# Mutations in a Minibinder Against an Actinoplanes GPP34 Protein

## Target and starting design

The target was a Golgi phosphoprotein 3 (GPP34) family protein from the bacterium Actinoplanes; the chain used may be only one domain of it. Eukaryotic relatives are known for binding a phosphoinositide lipid at Golgi membranes.

Target sequence: MALPATQGTGPATELSASDRTDLLHRMLVLRHLAVLSRAPGRGAEAVVAGIGAALSPSDHLHVIGSSPTGEERSQSTAGITVRLAHFGGNGGPDRICALFAHRSSDRIQRQVTVDGWDVEAVFAASARAARAVRTWDAAHLLTLRTGGARGRHDPIAVLADRMRLAHQLDDDTFACFELDARRVATRLSRDRGLDGRLATLATVASALAPRFTPAPDPAARQYRRG

The binder was a helical minibinder of 87 residues.

Starting binder sequence: MVNFTEEEQELLLDHIHAPAFQQLINISDGKFSDSEQKEIIEKIVEEYKKNPKEFVKKQLEEYDYDEENREILEKVLEKIEKEEEEK

Modelled complex:
Amino acid sequence: MALPATQGTGPATELSASDRTDLLHRMLVLRHLAVLSRAPGRGAEAVVAGIGAALSPSDHLHVIGSSPTGEERSQSTAGITVRLAHFGGNGGPDRICALFAHRSSDRIQRQVTVDGWDVEAVFAASARAARAVRTWDAAHLLTLRTGGARGRHDPIAVLADRMRLAHQLDDDTFACFELDARRVATRLSRDRGLDGRLATLATVASALAPRFTPAPDPAARQYRRG
Amino acid sequence: MVNFTEEEQELLLDHIHAPAFQQLINISDGKFSDSEQKEIIEKIVEEYKKNPKEFVKKQLEEYDYDEENREILEKVLEKIEKEEEEK
């Protein structure tokens, strides 16, 4: 995937409408997969879609502690591994930390804090971290804010509302994206080999979902049959 | 006693995660339990509470932060130092 021209830009730099559409669609697919698998919870879509969009096919993503993997121990060092861990409940607010590195033993050289409900911010920070790891072979940590105190409760709504304000999305187009995402999720639920990366992202999202506690979202009801 | 804004407190607490993550990875090779991470977080929070000024100085020396986070940590350090002057 070609990186957007975001190097040297400030935190307010917006992605293109095409990039936003791709991120929105990824989050919609992840949400429909969770519904089809009857996985409880929501909120992880921005973290998982944003990171996933920044990774190349040779890169890997997994949750530490919930999914110990021989994959991590047996991997070549050709790609980046992003290792996710939840931190919370110890006098600090809930966070997901994402370590971008070739090896788990690499020294963390940079830390960036990102809003975990904002898929654009997650993608931009992830793309920058991945580029830095590939270029300078140094570990980068993203601290993703995931606590409910921010008043944001649905990462899909966050991006969709932003796109509507920018005149990049209307209700008819959103409905088309939802239908297509539902179709994609249904196909993947029947054939997990159809898109191995997206199936992996769905597994990671399910592992993270209990760590997100958004307020009940009226949009969740519209993903049920009926 | 130093009075931090909510934003300053959140950023300061965010910065315990890099050393905590590094310790957990080094000890467990990426396989740690929720209780292990809570224990390490508690130790680092205790270190911060014991001497916040030195903790912040150490973080600024040991890690490369983006400009926004560095500015906030520097403001936190200034607040601590100003409160010490008032005493």
């Amino acid at each position: 995937m070609a990186l957007p021209a975001t190097q040297g830009t400030g935190p307010a730099t917006e992605l293109s409408a095409s990039d936003r559409t791709d991120l929105l669609h990824r989050m919609l697919v992840l949400r429909h997969l969770a519904v089809l698998s009857r996985a409880p919870g929501r909120g992880a879509e921005a973290v998982v879609a944003g990171i996933g969009a920044a990774l190349s096919p040779s890169d890997h993503l997994h949750v530490i502690g919930s999914s110990p993997t021989g994959e991590e121990r047996s991997q070549s060092t050709a790609g980046i591994t992003v290792r996710l861990a939840h931190f919370g409940g110890n006098g600090g607010p809930d966070r997901i930390c994402a370590l971008f590195a070739h090896r788990s033993s690499d020294r963390i050289q940079r830390q960036v804090t990102v809003d975990g409900w904002d898929v654009e911010a997650v993608f931009a920070a992830s793309a920058r971290a991945a580029r830095a790891v590939r270029t300078w072979d140094a570990a980068h940590l993203l601290t993703l804010r995931t606590g409910g105190a921010r008043g944001r409760h649905d990462p899909i709504a966050v991006l969709a509302d932003r796109m509507r304000l920018a005149h990049q999305l209307d209700d008819d187009t959103f409905a088309c994206f939802e239908l297509d995402a539902r179709r994609v999720a249904t196909r993947l639920s029947r054939d997990r080999g159809l898109d191995g990366r997206l199936a992996t992202l769905a597994t990671v999202a399910s592992a993270l979902a209990p760590r997100f506690t958004p307020a009940p979202d009226p949009a969740a009801r519209q993903y049920r049959r009926g | 006693m130093v009075n931090f804004t909510e934003e300053e407190q959140e950023l300061l607490l965010d910065h315990i995660h890099a050393p905590a993550f590094q310790q957990l990875i080094n000890i467990s090779d990426g396989k740690f339990s929720d209780s292990e991470q809570k224990e390490i977080i508690e130790k680092i929070v205790e270190e911060y509470k014991k001497n916040p000024k030195e903790f912040v100085k150490k973080q600024l020396e040991e890690y490369d932060y983006d400009e926004e986070n560095r500015e906030i940590l520097e403001k936190v350090l200034e607040k601590i130092e100003k409160e010490e002057e008032e005493k």

Every complex described here was a computer model, and every binding effect was predicted from such models; nothing was measured.

The target site combined a greasy patch with a positively charged surround. I64, A85, F87, C97, L99 and L141 formed the patch, while R95, R110 and R145 lay on nearby strands and R211 on a helix. Loops around S66, N90 and S104–Q109 completed the site.

In the starting model, F21 on the binder's first helix covered the greasy patch. On the same helix, D14 formed salt bridges with R95 and R145. D64, in a later binder loop, paired with Q109 through the backbone and with R110 through its charge. Mutations were tested mostly in pairs, each candidate against the best design so far.

## Candidate mutations

### H17Q/Q22M

Both mutations lay on helix 1. Binder H17 packed on F87, R95 and C97 of the target, while the Q22 side chain hydrogen-bonded to the backbone of I108 and packed on that residue. The H17Q/Q22M variant of the binder was predicted to lose affinity, and the starting design was kept. The model gave no reliable placement for the new side chains. One possible reason is that methionine cannot replace the hydrogen bond made by the Q22 side chain.

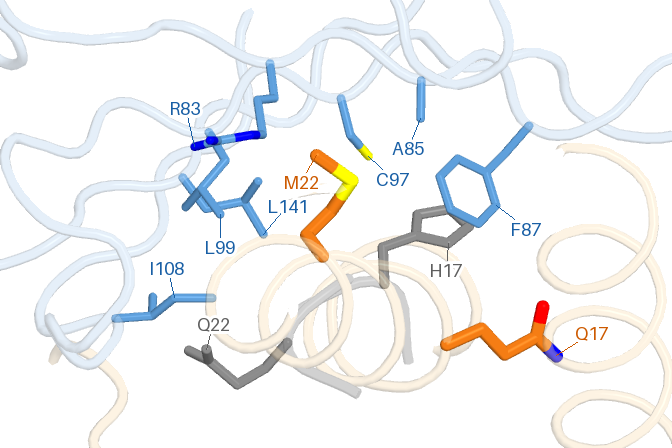
Close-up of H17Q and Q22M, with old side chains in gray, new ones in orange and target residues, including F87, C97 and I108, in blue. Only one of the repeated predictions is pictured each time, with dashes for its possible hydrogen bonds; a bond that most other predictions lack is treated as absent in the text.

### F21H/L24I

Binder F21 packed on I64, A85, F87, C97, L99 and L141, the whole greasy patch. L24, one turn along the helix, packed on F87. F21H/L24I in the binder was likely a poorer binder than the best design so far, and was set aside. No trustworthy contacts were available for the new residues. Histidine is more polar than phenylalanine, which probably suited this patch less well, although L24I may have contributed.

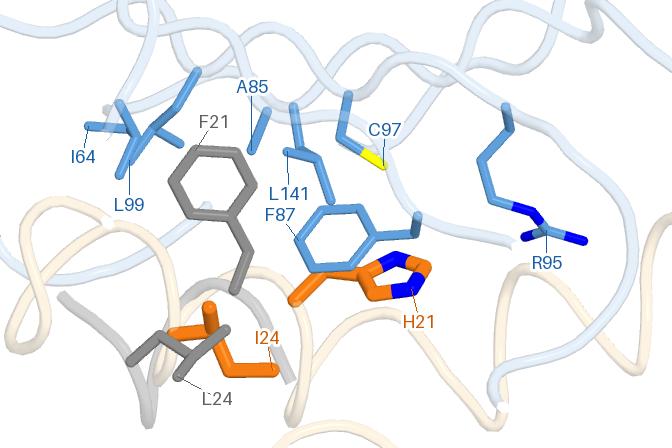
Close-up of F21H and L24I beside target residues I64, F87, C97, L99 and L141.

### L13Q/L24V

Binder L13 sat at the margin of the site, only just reaching G91, G92 and P93, whereas L24 packed on F87. With L13Q/L24V in place, binding was predicted to fall, so neither mutation was carried forward. The new side chains could not be placed with confidence. Valine is smaller than leucine and may have covered F87 less fully, but the pair did not separate the two effects.

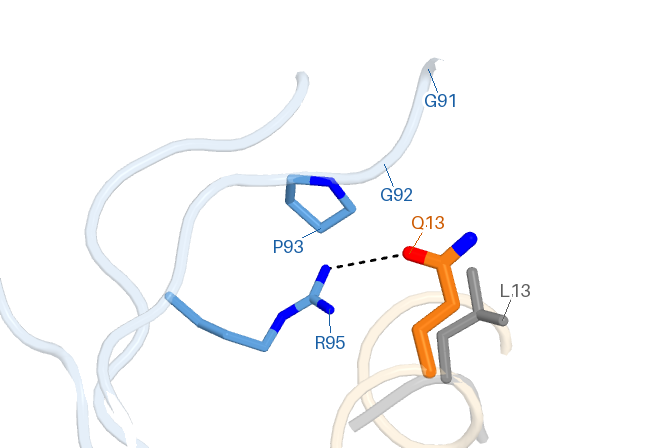
Close-up of L13Q near target residues G91, G92, P93 and R95.

### L13Q/D64E

L13Q was tried again, this time with D64E. L13 made only marginal contacts, while D64 shared a backbone hydrogen bond with Q109 and a salt bridge with R110. L13Q/D64E left the binder a stronger one by prediction, and became the best design so far. E64 kept the salt bridge, added a hydrogen bond to Q109, packed on R110 and extended the backbone pairing to Q111; Q13 only just reached P93. Glutamate's longer acidic side chain may have reached R110 more comfortably.

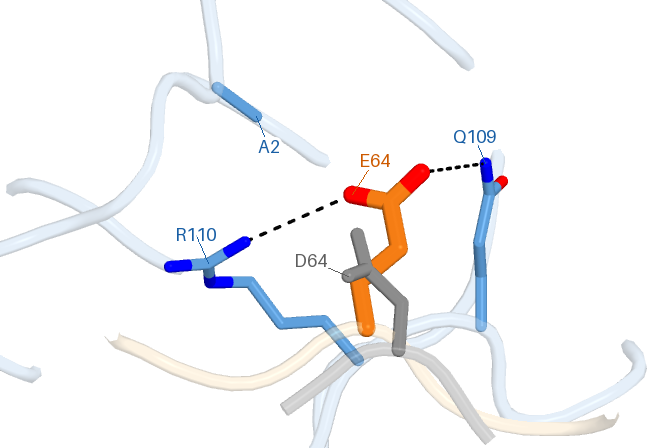
Close-up of D64E with target residues A2, Q109 and R110.

### Q22F/K38E

Here binder Q22 packed on I108, and K38, on helix 2, packed on N90. With Q22F/K38E in place, binding to the target was predicted to be much weaker than for the best design so far, which was retained. No dependable pose emerged for either new residue. Phenylalanine is bulkier and less polar than glutamine, so it may have fitted poorly beside I108; the share due to K38E is unknown.

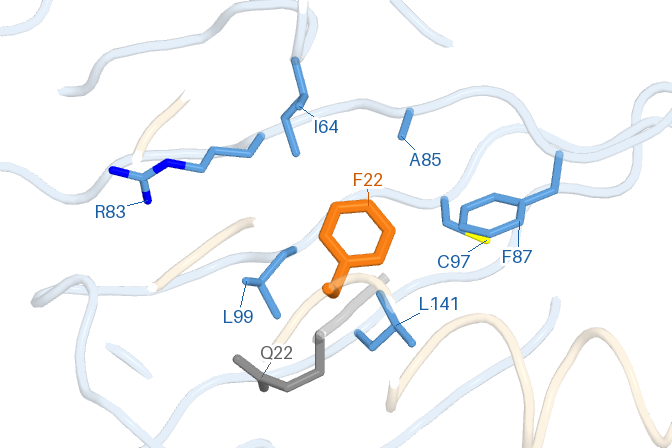
Close-up of Q22F with target residues I64, F87, C97, L99 and L141.

### I25L/E64P

Binder I25 packed on S104. E64 held Q109 and Q111 through its backbone, and Q109 and R110 through its side chain. The I25L/E64P variant was predicted to lose affinity and was dropped. Its contacts could not be modelled reliably. Proline has no charge to offer R110 and a reduced capacity for backbone hydrogen bonding, a likely handicap at this position.

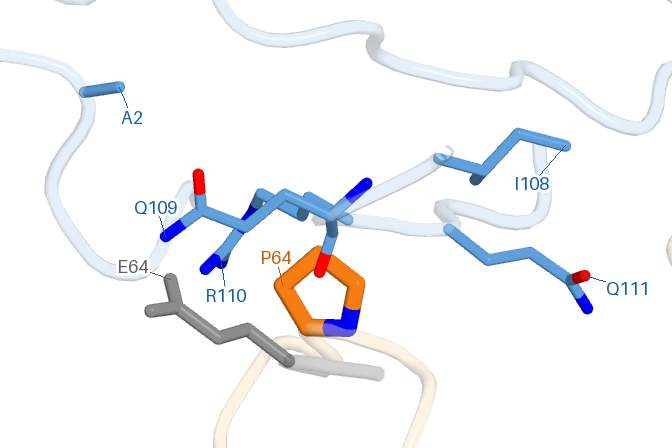
Close-up of E64P, laid onto the earlier design's pose, with target residues I108, Q109, R110 and Q111.

### Q37E/E64D

The side chain of binder Q37, on helix 2, hydrogen-bonded to the backbone of H86 and packed on F87. E64D restored the starting residue at the position that bridged R110. Q37E/E64D in the binder was likely a far poorer binder than the best design so far, so Q37 and E64 stayed. The model did not settle on a usable interface. Aspartate's shorter reach might explain part of the drop, but Q37E was not tested alone.

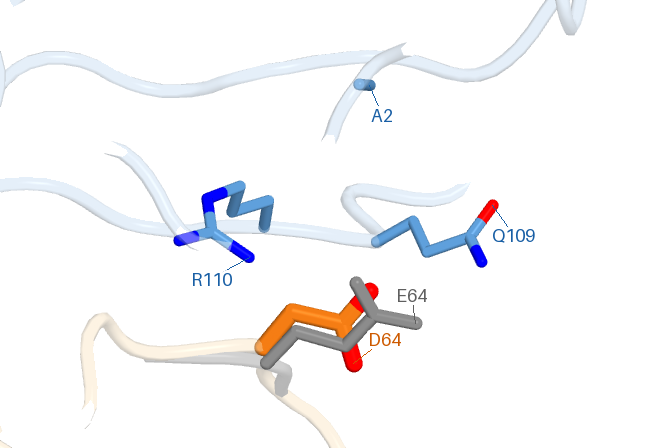
Close-up of E64D, laid onto the earlier design's pose, with target residues A2, Q109 and R110.

### D29G/F32Y

Both mutations lay in the loop between helices 1 and 2. Binder D29 had no steady contact with the target, and F32 packed on I64 and G65. With D29G/F32Y in place, binding was predicted to rise, and both mutations were carried forward. Y32 kept the packing and gained a backbone-to-backbone hydrogen bond with S66. Elsewhere, E10 formed a salt bridge with R95, D14 packed on T113, and N69 hydrogen-bonded to T113. Glycine's flexibility may have helped the loop settle, though the pair leaves this open.

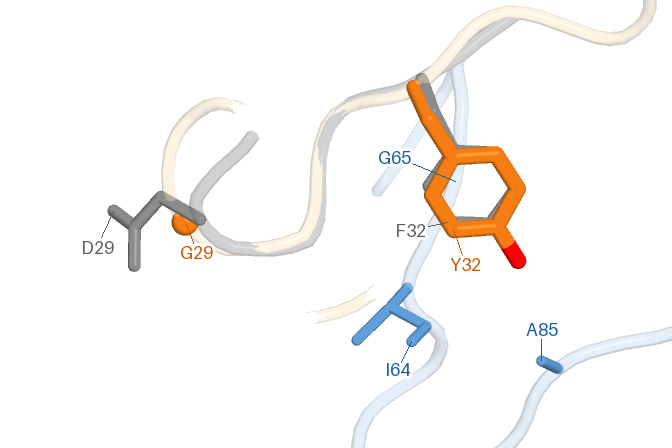
Close-up of D29G and F32Y with target residues I64, G65 and A85.

### H17I/I25L

Binder H17 packed on F87, R95 and C97; I25 packed on I64 and S104. H17I/I25L left the binder a stronger one by prediction, and both mutations entered the best design so far. I17 packed on F87, P93 and R95, while L25 packed on I64 and R83. New hydrogen bonds linked the E10 backbone to R95, D14 to T113 and H15 to Q111. Some contacts were lost, including A18 on Q111 and N69 with T113. A greasy side chain at position 17 probably suited F87 better than histidine did.

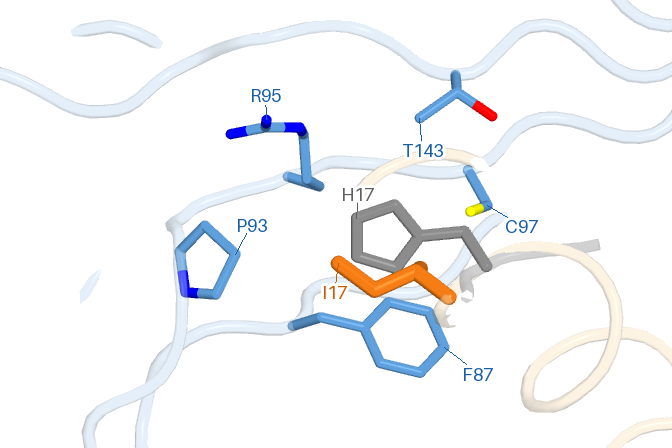
Close-up of H17I with target residues F87, P93, R95, C97 and T143.

### H15Q/D34E

Binder H15 hydrogen-bonded to Q111, and D34, at the start of helix 2, hydrogen-bonded to S66. With H15Q/D34E in place, binding to the target was predicted to be stronger than for the best design so far, and the pair was adopted. Q15 kept the bond to Q111, but E34 only approached S66 and R211. The Q22 side chain now hydrogen-bonded to the backbone of D106, and A18 regained Q111, while D14 lost its bond to T113. These mixed changes do not clearly explain the gain.

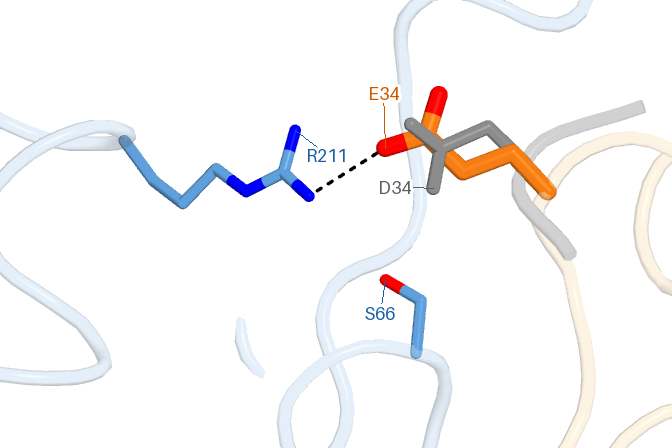
Close-up of D34E with target residues S66 and R211.

### F21R/S33A

Binder F21 still covered the greasy patch from I64 to L141, while S33 lay at the edge of contact with S66. The F21R/S33A variant was predicted to lose a great deal of affinity and was rejected. The binder shifted in the model. R21 packed on F87, R95 and C97 but no longer covered I64, A85, L99 or L141, and A33 touched nothing steadily. Arginine probably suffered from placing a positive charge near R95 and on a greasy surface.

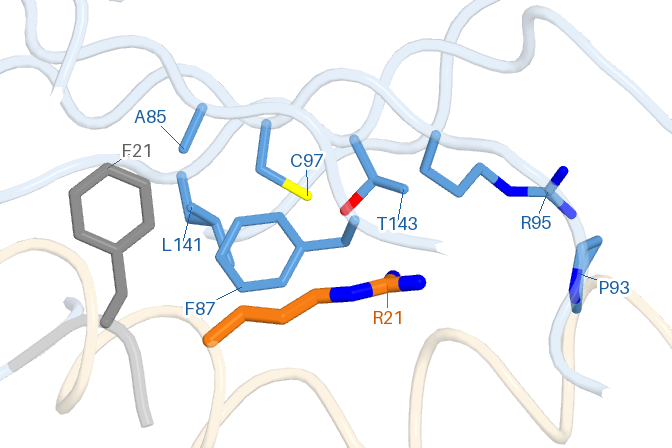
Close-up of F21R with target residues A85, F87, R95, C97 and L141.

### K31N/S33D

Binder K31 packed on P68, and S33 came only marginally near S66. K31N/S33D in the binder was likely on par with the best design so far, which was left unchanged. N31 had only a fleeting approach to S67, and D33 had no steady contact. E7 gained a salt bridge with R145 and Q13 packed on P93, which may have offset the lost contact with P68.

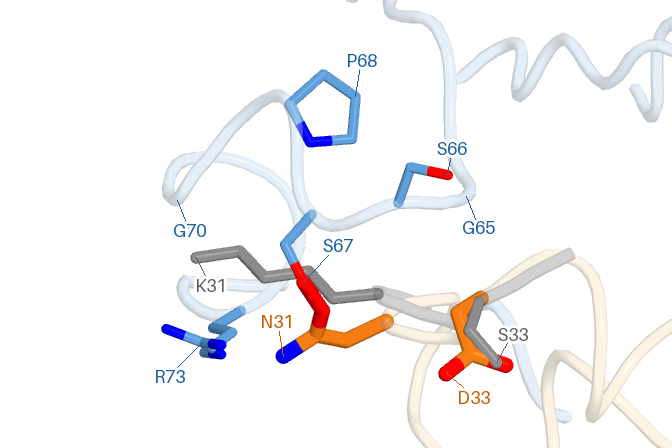
Close-up of K31N and S33D with target residues S66, S67, P68 and R73.

### S35K/K82E

Neither binder S35, on helix 2, nor K82, on helix 4, had a steady contact with the target. With S35K/K82E in place, binding was predicted to stay level, and the pair was not carried forward. The new residues also made no steady contact. Small changes elsewhere included a lost Q22 bond to D106 and new D14 packing on T143. Distance from the target probably accounts for the muted effect.

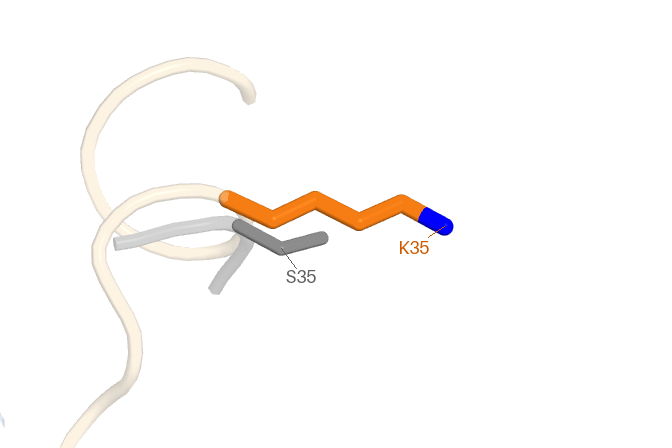
Close-up of S35K, with no target residue near enough to be drawn.

### Q22L/E64R

The Q22 side chain held the backbone of D106, while E64 combined backbone pairing to Q109 and Q111 with a salt bridge to R110. Q22L/E64R left the binder a much weaker one by prediction, and was discarded. No new contacts could be assigned with confidence. E64R swapped a negative charge for a positive one near R110, and repulsion there is a plausible cause; Q22L may have added to the harm.

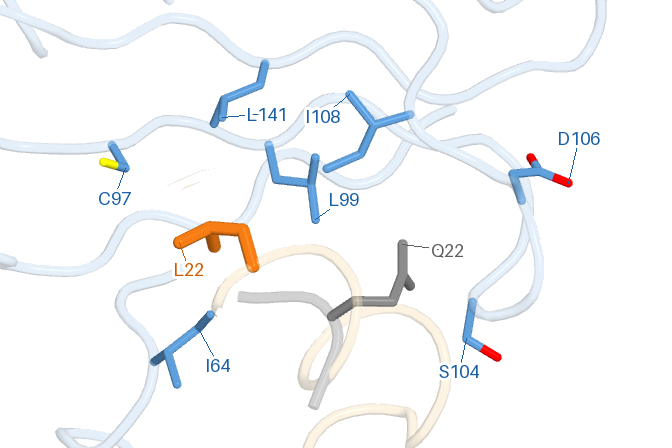
Close-up of Q22L with target residues I64, L99, S104, D106 and I108.

### D14N/A20Q

Binder D14 formed a salt bridge with R95, and A20 only grazed F87. With D14N/A20Q in place, binding to the target was predicted to be much weaker than for the best design so far, so D14 and A20 were retained. The new interface was not resolved reliably. Asparagine carries no charge to pair with R95, which may underlie the loss, although the bulkier A20Q could also have interfered.

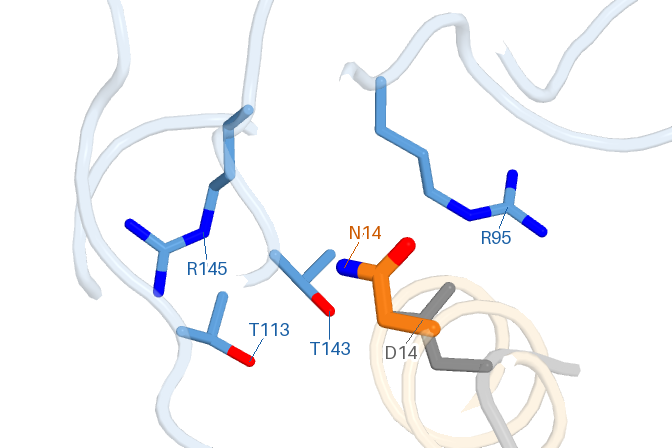
Close-up of D14N with target residues R95, T113, T143 and R145.

### I41V/E64Q

Binder I41, on helix 2, packed on F87 and N90, while E64 made its usual contacts with Q109, R110 and Q111. The I41V/E64Q variant was predicted to keep its affinity, but did not displace the best design so far. V41 still packed on F87. Q64 lost the salt bridge yet kept the backbone pairing and its packing on R110, which may be why the change was tolerated.

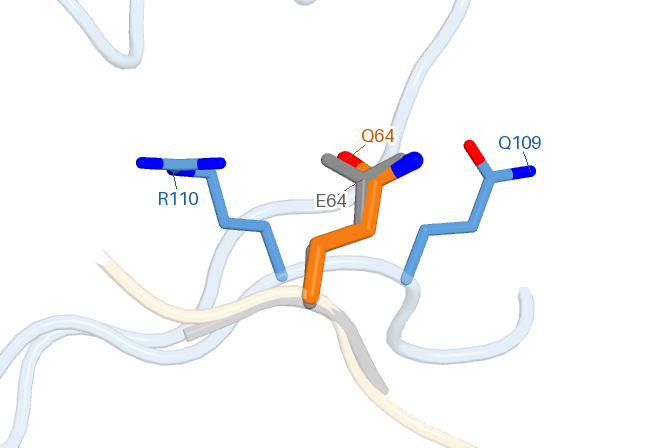
Close-up of E64Q with target residues Q109 and R110.

### Q37R/E64V

The Q37 side chain bonded to the backbone of H86, and E64 again bridged R110. Q37R/E64V in the binder was likely on par with the best design so far, and was not adopted. R37 kept the bond to H86 and also packed on F87. V64 lost its charged contact but retained the backbone pairing and packing on R110, contacts that may have compensated.

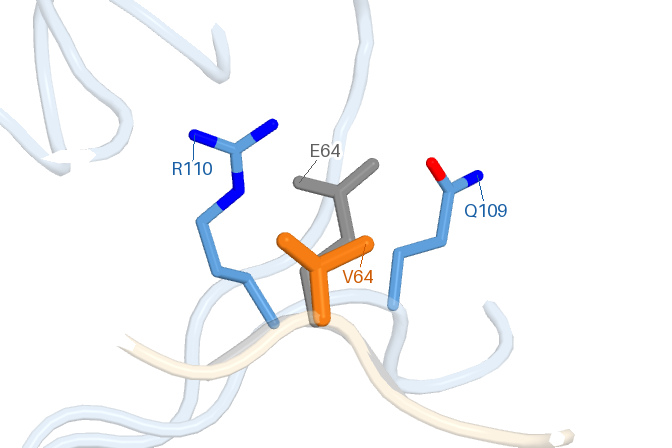
Close-up of E64V with target residues Q109 and R110.

## Final design

The overall best was the design reached with H15Q/D34E. It carried L13Q, H15Q, H17I, I25L, D29G, F32Y, D34E and D64E, and was predicted to bind far better than the starting design.

Final binder sequence: MVNFTEEEQELLQDQIIAPAFQQLLNISGGKYSESEQKEIIEKIVEEYKKNPKEFVKKQLEEYEYDEENREILEKVLEKIEKEEEEK

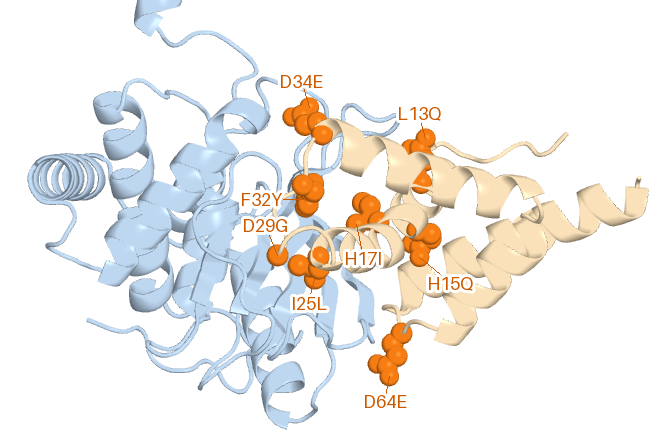
The whole final complex, with the target in pale blue, the binder in pale orange and the side chains that differ from the start as orange spheres.

## What this target wants from a binder

The predictions favor a greasy, aromatic anchor at binder position 21, over I64, F87, C97, L99 and L141. Histidine and arginine both appeared in weaker candidates, the arginine one much weaker. Around this anchor, leucine is the safer choice at 24, since isoleucine and valine each appeared in poorer pairs. Isoleucine at 17 and leucine at 25 belonged to an improved pair, and either isoleucine or valine seems acceptable at 41.

Acidic side chains suit the arginine-rich surround. Aspartate at 14 is favored for R95, with the caution that D14N was tested only alongside A20Q. At 64, glutamate is a good choice beside R110, but glutamine and valine held level in their pairs, so the charge does not look essential. Backbone pairing with Q109 and Q111 persisted in both. Proline and arginine are best avoided there.

Position 22 calls for a polar side chain able to reach the 106–108 loop: methionine, phenylalanine and leucine all came with losses, though never alone. At 37, glutamine or arginine is preferable to glutamate, which appeared in a much weaker pair. Tyrosine at 32, with glycine at 29, is favored beside I64 and G65. Positions 31, 33, 35 and 82 offered little leverage in the changes tried. Because most mutations came in pairs, these preferences remain predictions to test one at a time.